Researcher: The target is the Stage 0 sporulation protein A homolog from Eubacteriales, possibly just one domain of it: MRISVLIIEDSIYSADLNVRTLKKTGLEVNHRVVASGKAMLSALHEKKWDLILSDNSMPNFEALRALKLRNSVDKSIPFIIVSEQITSEEVLAAFSSGCDGFVPKKNLPQINNLVKKLLNIP

The starting antibody Fv, numbered sequentially along each chain, is: VH: QVQLQQSGPEDVKPGASVKISCKASGYSSTGSVYELNWVKQSPGKGLEWLAHIYQFGLADYNPSLKSRATLTVDKSSSTVYLELRSLTSEDSSVYYCARGDFRPGFTFMEYWGQGTTVTVSS VL: DIVMTQTPSSLPVSLGDQASISCRSSQSVVDLDGTTFLEWYLQKPGQSPKLLIYKASNRASGVPDRFSGSGSGTDFTLKISRVEAEDLGIYYCFQDSHLPYTFGAGTKLELK

Here is the predicted structure of the unmutated complex.
């Protein structure tokens, strides 16, 4: 099964770790990495995506802003926030805004269970 | 082709508010998301980006506006409004609206209105 | 804010001259997918600005091929191979990679 993943991240290194983690599900992963709202909207206009992974702490482009953009274009695309730092306040704000998952970077493999659930993969 | 028609000149007193309109006619060949920008030009000076609003109502503002501006979209009339509050003589300028339709992978300010002159005088 | 520095501020030319305008950004305007959010606009006297170049090097529709843009990262150049009278005016570079979006101060292309 092949999936298209849009990664909102300002570090190529972190984006590569996300992709390698997703590939451990056995899925064929096509991906694009963007670091700005304008690049994100351009990517969303270009094709239908199966999944969005967003870093929480980009200095130029906050994850909650990216989530608002997803909500405005296509709420059906699963949106998972991956965060270095996690507080109860951040988690509540993300889910109140329509986030579909929130995962600590130190526990990155947790993404795979969420992805299987959100994409209905047996 | 999209054409942008702006409202006429405004002559107002300090402390007042003004609401400038930008009405789109014609049609976009892309049928895609658009971004409507506002750009200020003070007499004899360069261009300053003020704000943008996406067709779905999400806006971003230049901090130089000091929270004195509001953008709104009236989809029924294809009109975007810029409201500027608490005007001072420094707000005396020509205000342009400029629209970019998202194309695969990018957007830019392709269509420009004719400009609206705002004069703030005691 | 990203500061866009244009040089020169004024560029006197004769018709038929080659012209070159520089724009430097205080930070990279290139996204991780390689997209360069750098544009050039021309404002002729009494007119609204018009798009010339997008993504640093792509000419907008109807822009003559004597206009070319180049550069990457933080350093960008607009060149006009043979200046014509219709090319006179003020040229602005613009970045829309980081909010707030910012223009350069402009370069006035004018006759000697």
């Amino acid at each position: 099964m092949r999936i298209s993943v849009l990664i909102i991240e300002d570090s190529i290194y972190s984006a590569d770790l996300n992709v390698r983690t997703l590939k451990k599900t056995g899925l064929e992963v096509n991906h694009r990495v963007v670091a700005s709202g304008k690049a994100m909207l351009s990517a969303l206009h270009e094709k239908k995506w199966d999944l969005i992974l967003s870093d929480n702490s980009m200095p130029n482009f906050e994850a909650l802003r990216a989530l608002k953009l997803r909500n405005s274009v296509d709420k059906s695309i699963p949106f998972i926030i991956v965060s270095e730092q996690i507080t109860s306040e951040e988690v509540l704000a993300a889910f109140s805004s329509g986030c579909d998952g929130f995962v600590p970077k130190k526990n990155l493999p947790q993404i795979n269970n969420l992805v299987k659930k959100l994409l209905n993969i047996p | 082709q999209v054409q942008l028609q702006q409202s006429g000149p405004e002559d107002v007193k300090p402390g007042a508010s003004v609401k400038i309109s930008c009405k789109a006619s014609g049609y976009s060949s892309t049928g895609s998301v658009y971004e409507l920008n506002w750009v200020k030009q003070s007499p004899g000076k360069g261009l300053e980006w003020l704000a943008h609003i996406y067709q779905f109502g999400l806006a971003d503002y230049n901090p130089s506006l000091k929270s004195r501006a509001t953008l709104t979209v009236d989809k029924s009339s294809s009109t975007v409004y810029l409201e500027l509050r608490s005007l001072t003589s420094e707000d005396s300028s020509v205000y342009y609206c400029a629209r970019g339709d998202f194309r695969p992978g990018f957007t830019f300010m392709e269509y420009w209105g004719q400009g609206t002159t705002v004069t703030v005088s005691s | 804010d990203i500061v866009m520095t244009q040089t020169p501020s004024s560029l006197p030319v004769s018709l038929g001259d080659q012209a070159s305008i520089s724009c430097r950004s205080s930070q990279s305007v290139v996204d991780l997918d390689g997209t360069t959010f750098l544009e050039w606009y021309l404002q002729k006297p009494g007119q609204s600005p018009k798009l010339l170049i997008y993504k640093a090097s792509n000419r907008a529709s109807g822009v003559p091929d004597r206009f070319s843009g180049s550069g990457s990262g933080t350093d960008f150049t607009l060149k006009i191979s043979r200046v014509e009278a219709e090319d006179l005016g003020i040229y602005y570079c613009f970045q829309d990679s980081h909010l707030p979006y910012t223009f350069g101060a402009g370069t006035k292309l004018e006759l000697k």

Modeller: All structures and binding effects here are predicted from modelled interfaces, not measured.

Researcher: What does the first step, light-chain L32K, do?

Modeller: It ranks about the same, so leucine stays. In CDR-L1, leucine lies against the target's D10, I12, V33 and A35, while lysine keeps only D10 and V33. The lost contacts may matter little, or a positive charge near D10 may offset them.

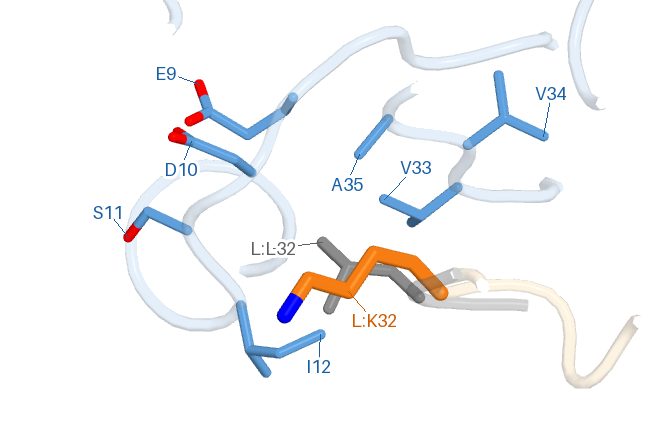
Light-chain L32K near target D10, I12, V33 and A35, with the old side chain gray, the new one orange and target residues blue. Only one of the repeated predictions is pictured each time, with dashes for its possible hydrogen bonds; the text goes by what most predictions agree on, which may be fewer bonds.

Researcher: And heavy-chain T107D together with light-chain A56V?

Modeller: Predicted affinity increases, and both changes are kept. In CDR-H3, threonine rests against target K38, whereas aspartate makes a backbone hydrogen bond with K38 and also hydrogen-bonds to S42. Light-chain position 56, in CDR-L2, has no lasting target contact either way. An acid near a lysine is a plausible explanation, but neither change is tested alone.

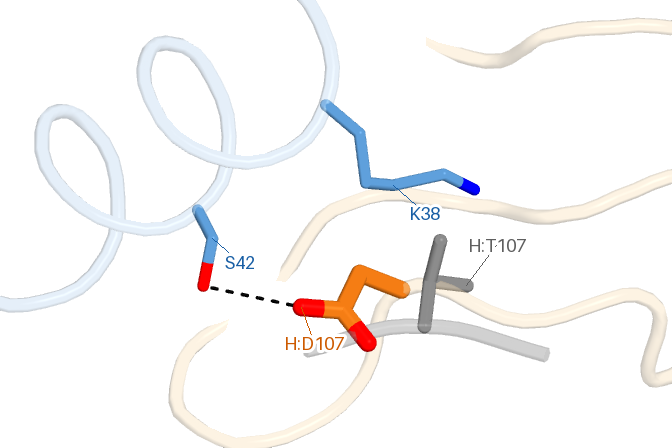
Heavy-chain T107D with target K38 and S42.

Researcher: What about heavy-chain Q55H?

Modeller: That ranks lower and is dropped. The CDR-H2 glutamine makes no steady contact, and histidine only grazes target S72. Meanwhile, heavy-chain V33 loses S72 and heavy-chain F102 loses K38, so the cost may be indirect.

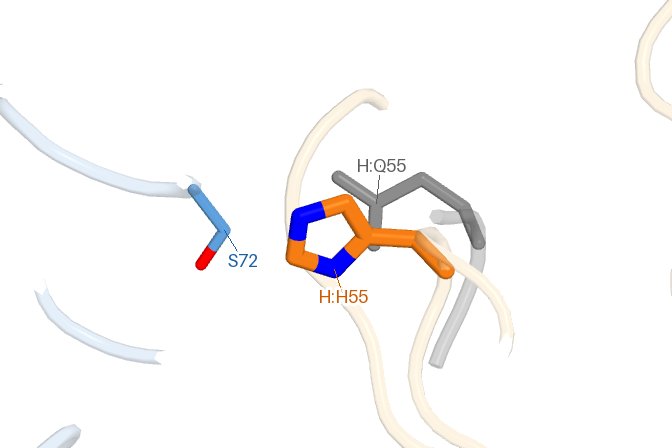
Heavy-chain Q55H with target S72.

Researcher: How does heavy-chain F102Y fare?

Modeller: It is computed to be favorable and joins the best design so far. Both rings sit in CDR-H3 against target K38, L41 and H45. The added hydroxyl may suit this partly polar helical surface, though the unchanged contacts don't explain the gain.

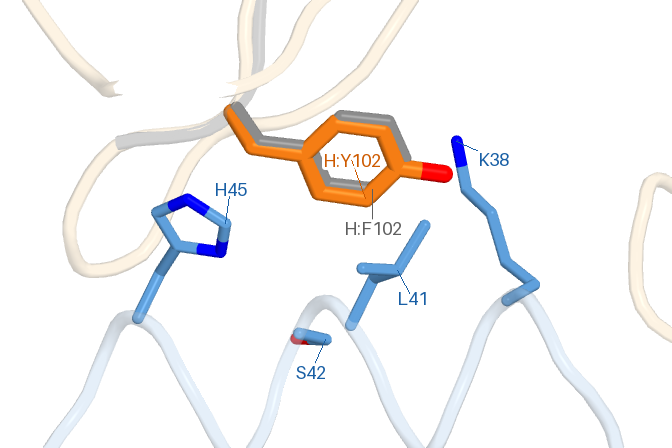
Heavy-chain F102Y with target K38, L41, S42 and H45.

Researcher: What happens with heavy-chain E35R?

Modeller: Predicted affinity decreases sharply, so glutamate stays. From CDR-H1 it forms a salt bridge with target K38. Arginine puts a positive charge beside that lysine, probably turning attraction into repulsion. Heavy-chain D107 also loses its hydrogen bond to S42.

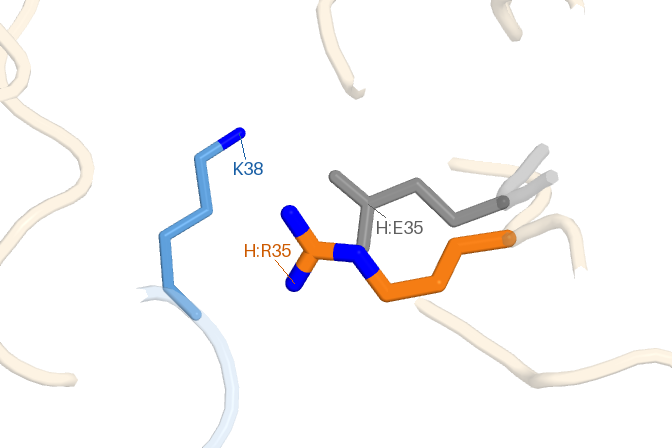
Heavy-chain E35R with target K38.

Researcher: And heavy-chain P104S?

Modeller: The design ranks far lower, and proline is retained. It only brushes target H45, and serine has no steady contact. Because proline restricts the backbone, it may hold CDR-H3 in a useful shape. The loss of the bond between heavy-chain D107 and target S42 fits that reading.

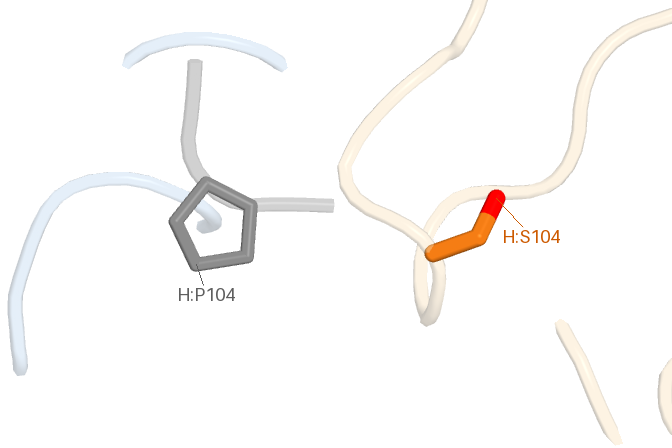
Heavy-chain P104S, with the old binder laid onto the new pose and no target residue close enough to draw.

Researcher: What does heavy-chain Q55H do on the best design so far?

Modeller: This time it ranks higher and is kept. Neither side chain touches the target steadily, so contacts offer no explanation. The only sequence difference from the earlier step is heavy-chain Y102. Histidine's effect may depend on that background, or the reversal may reflect variability in the predictions.

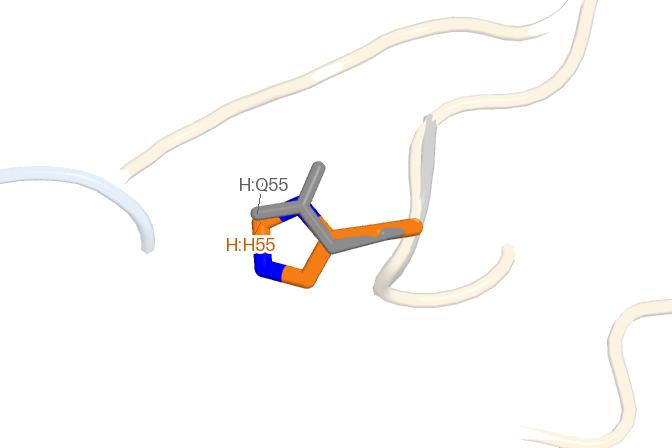
Heavy-chain Q55H, with no target residue close enough to draw.

Researcher: How about light-chain D31Q?

Modeller: Predicted affinity is essentially unchanged, and aspartate stays. Both CDR-L1 residues hydrogen-bond to target S36 and touch A39, though glutamine lacks the bond to the A35 backbone. A neutral polar group seems to serve about as well as an acid.

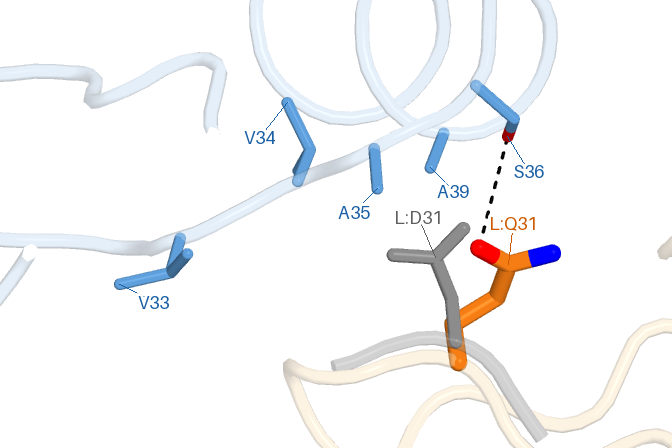
Light-chain D31Q with target A35, S36 and A39.

Researcher: What comes of heavy-chain F56L?

Modeller: By the model, it is less likely to bind, so it is set aside. In CDR-H2, phenylalanine lies against target S72, while leucine meets K68 and L69 instead. Around target K38, heavy-chain E35 regains a salt bridge as heavy-chain D107 loses one. These exchanges don't clearly explain the decline.

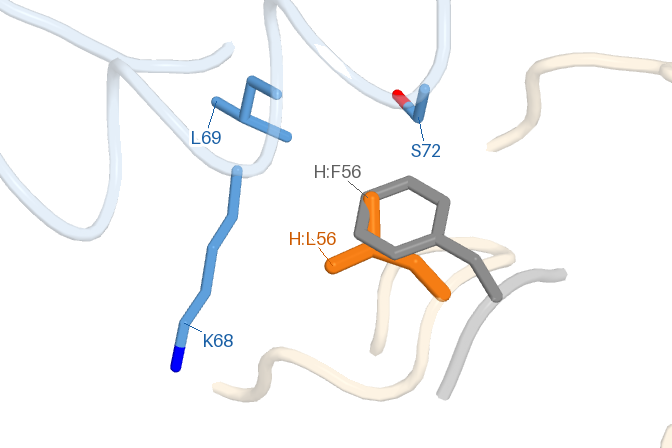
Heavy-chain F56L with target K68, L69 and S72.

Researcher: And heavy-chain A59T combined with heavy-chain P104L?

Modeller: The pair is computed to be strongly unfavorable, and neither is kept. The CDR-H2 alanine skims target R65 and the CDR-H3 proline skims H45, but neither replacement makes steady contact. Heavy-chain Y54 also loses target L41. The serine result makes removing proline a likely cause, though this step cannot separate the changes.

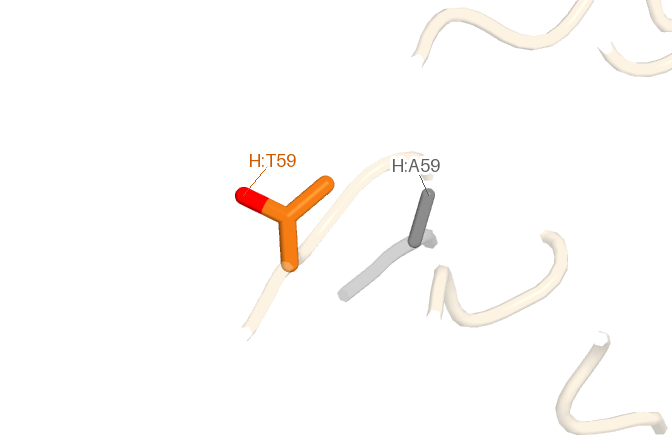
Heavy-chain A59T, with no target residue close enough to draw.

Researcher: What does light-chain K55F do?

Modeller: It ranks much lower and is discarded. The CDR-L2 lysine forms a salt bridge with target E46, which an uncharged ring cannot do. That loss may be responsible, but the variant's placement on the target is too uncertain to describe new contacts.

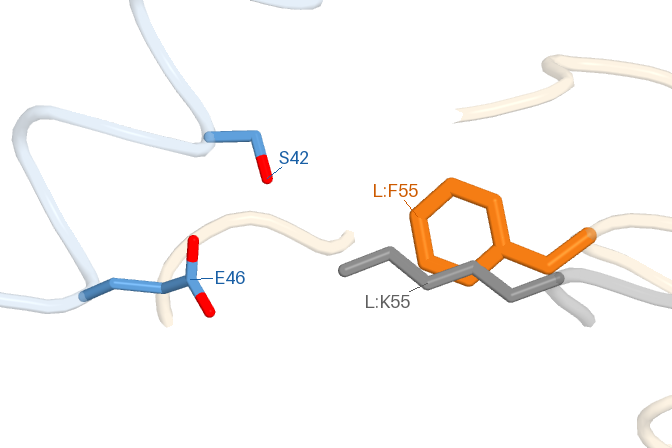
Light-chain K55F with target S42 and E46.

Researcher: What about heavy-chain F108R with light-chain D33S?

Modeller: Predicted affinity decreases steeply, so both are dropped. The CDR-H3 phenylalanine lies against target K38, whereas arginine has no steady contact, and heavy-chain Y102 loses L41 and H45. In CDR-L1, serine preserves the contact with target R32 and the backbone hydrogen bond with target V33, but loses V34. Adding positive charge near K38 and removing an acid near R32 could each contribute.

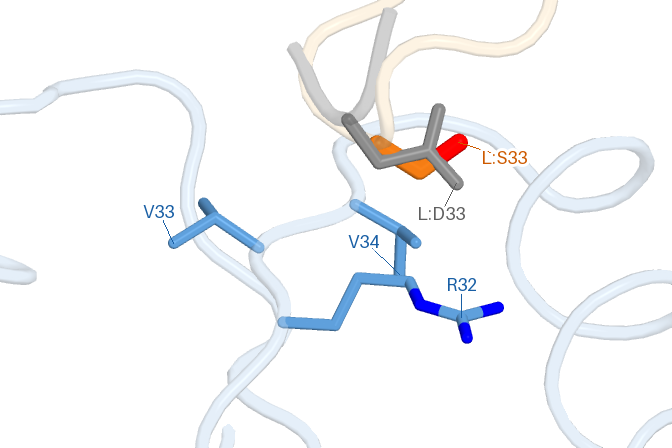
Light-chain D33S with target R32, V33 and V34.

Researcher: And heavy-chain V33T?

Modeller: That is far less likely to bind, by the model, and valine stays. From CDR-H1 it touches target L41, H45 and S72, while threonine keeps only H45. The side chains are similar in shape, which suggests that a hydroxyl in place of a methyl suits the surface near L41 poorly.

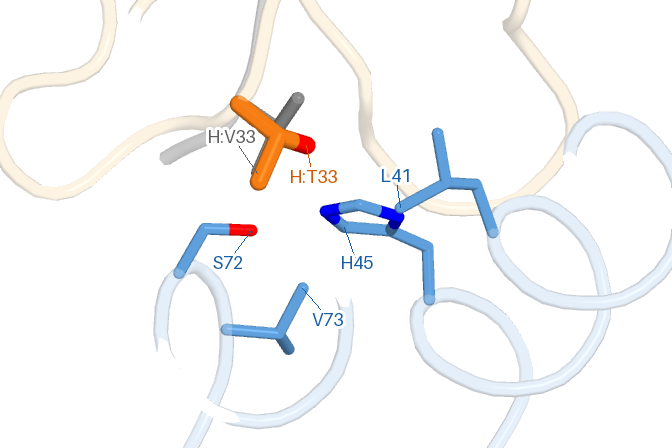
Heavy-chain V33T with target L41, H45, S72 and V73.

Researcher: How does heavy-chain F56V fare?

Modeller: It ranks higher and is adopted. Valine trades phenylalanine's contact with target S72 for one with K68. Heavy-chain V33 shifts from S72 to V73, heavy-chain Y54 reaches G37, and heavy-chain E35 replaces D107 in bridging to K38. Leucine causes several of the same shifts yet ranks lower, so they cannot be the whole reason. Valine's smaller size may let CDR-H2 settle better.

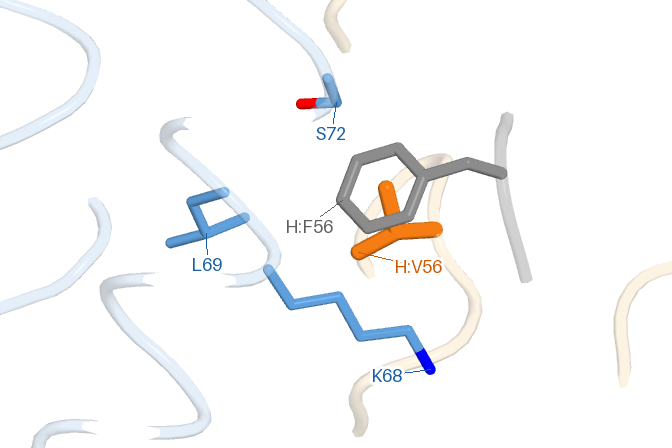
Heavy-chain F56V with target K68, L69 and S72.

Researcher: Which design is best overall?

Modeller: The one carrying heavy-chain Q55H, F56V, F102Y and T107D, plus light-chain A56V. It ranks far higher than the start and has a confidently predicted interface, in which heavy-chain H55 now hydrogen-bonds to target S72.

Its sequence is: VH: QVQLQQSGPEDVKPGASVKISCKASGYSSTGSVYELNWVKQSPGKGLEWLAHIYHVGLADYNPSLKSRATLTVDKSSSTVYLELRSLTSEDSSVYYCARGDYRPGFDFMEYWGQGTTVTVSS VL: DIVMTQTPSSLPVSLGDQASISCRSSQSVVDLDGTTFLEWYLQKPGQSPKLLIYKVSNRASGVPDRFSGSGSGTDFTLKISRVEAEDLGIYYCFQDSHLPYTFGAGTKLELK

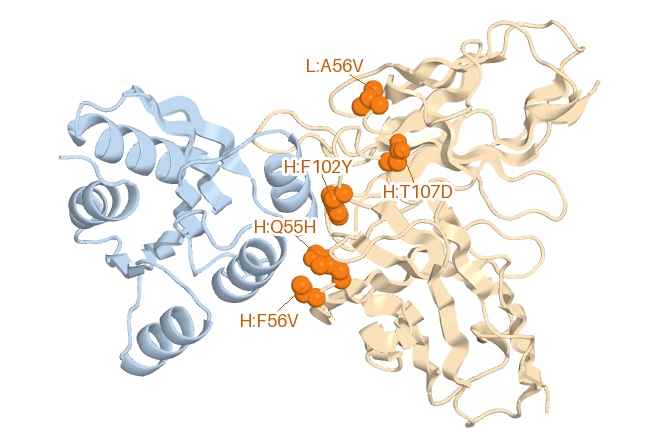
The final complex, with the target pale blue, the binder pale orange and side chains that differ from the start as orange spheres.

Researcher: So what does this target want from a binder?

Modeller: The predictions favor acids around target K38, supplied by heavy-chain E35 and light-chain D96, and a positive partner for target E46, supplied by light-chain K55. Along the helix bearing L41 and H45, they favor nonpolar valine at heavy-chain 33 and aromatic tyrosine at heavy-chain 102, with proline at 104 probably shaping the loop.

Near target K68, valine at heavy-chain 56 is preferred to leucine or phenylalanine. Heavy-chain Y54 and L58 also lie against that helix, and heavy-chain D60 pairs with target R65, though these three go untested. Light-chain 31 and 32 tolerate the changes tried.

The predictions argue against placing positive charge beside target K38, making heavy-chain 33 polar, or replacing heavy-chain P104 or light-chain K55.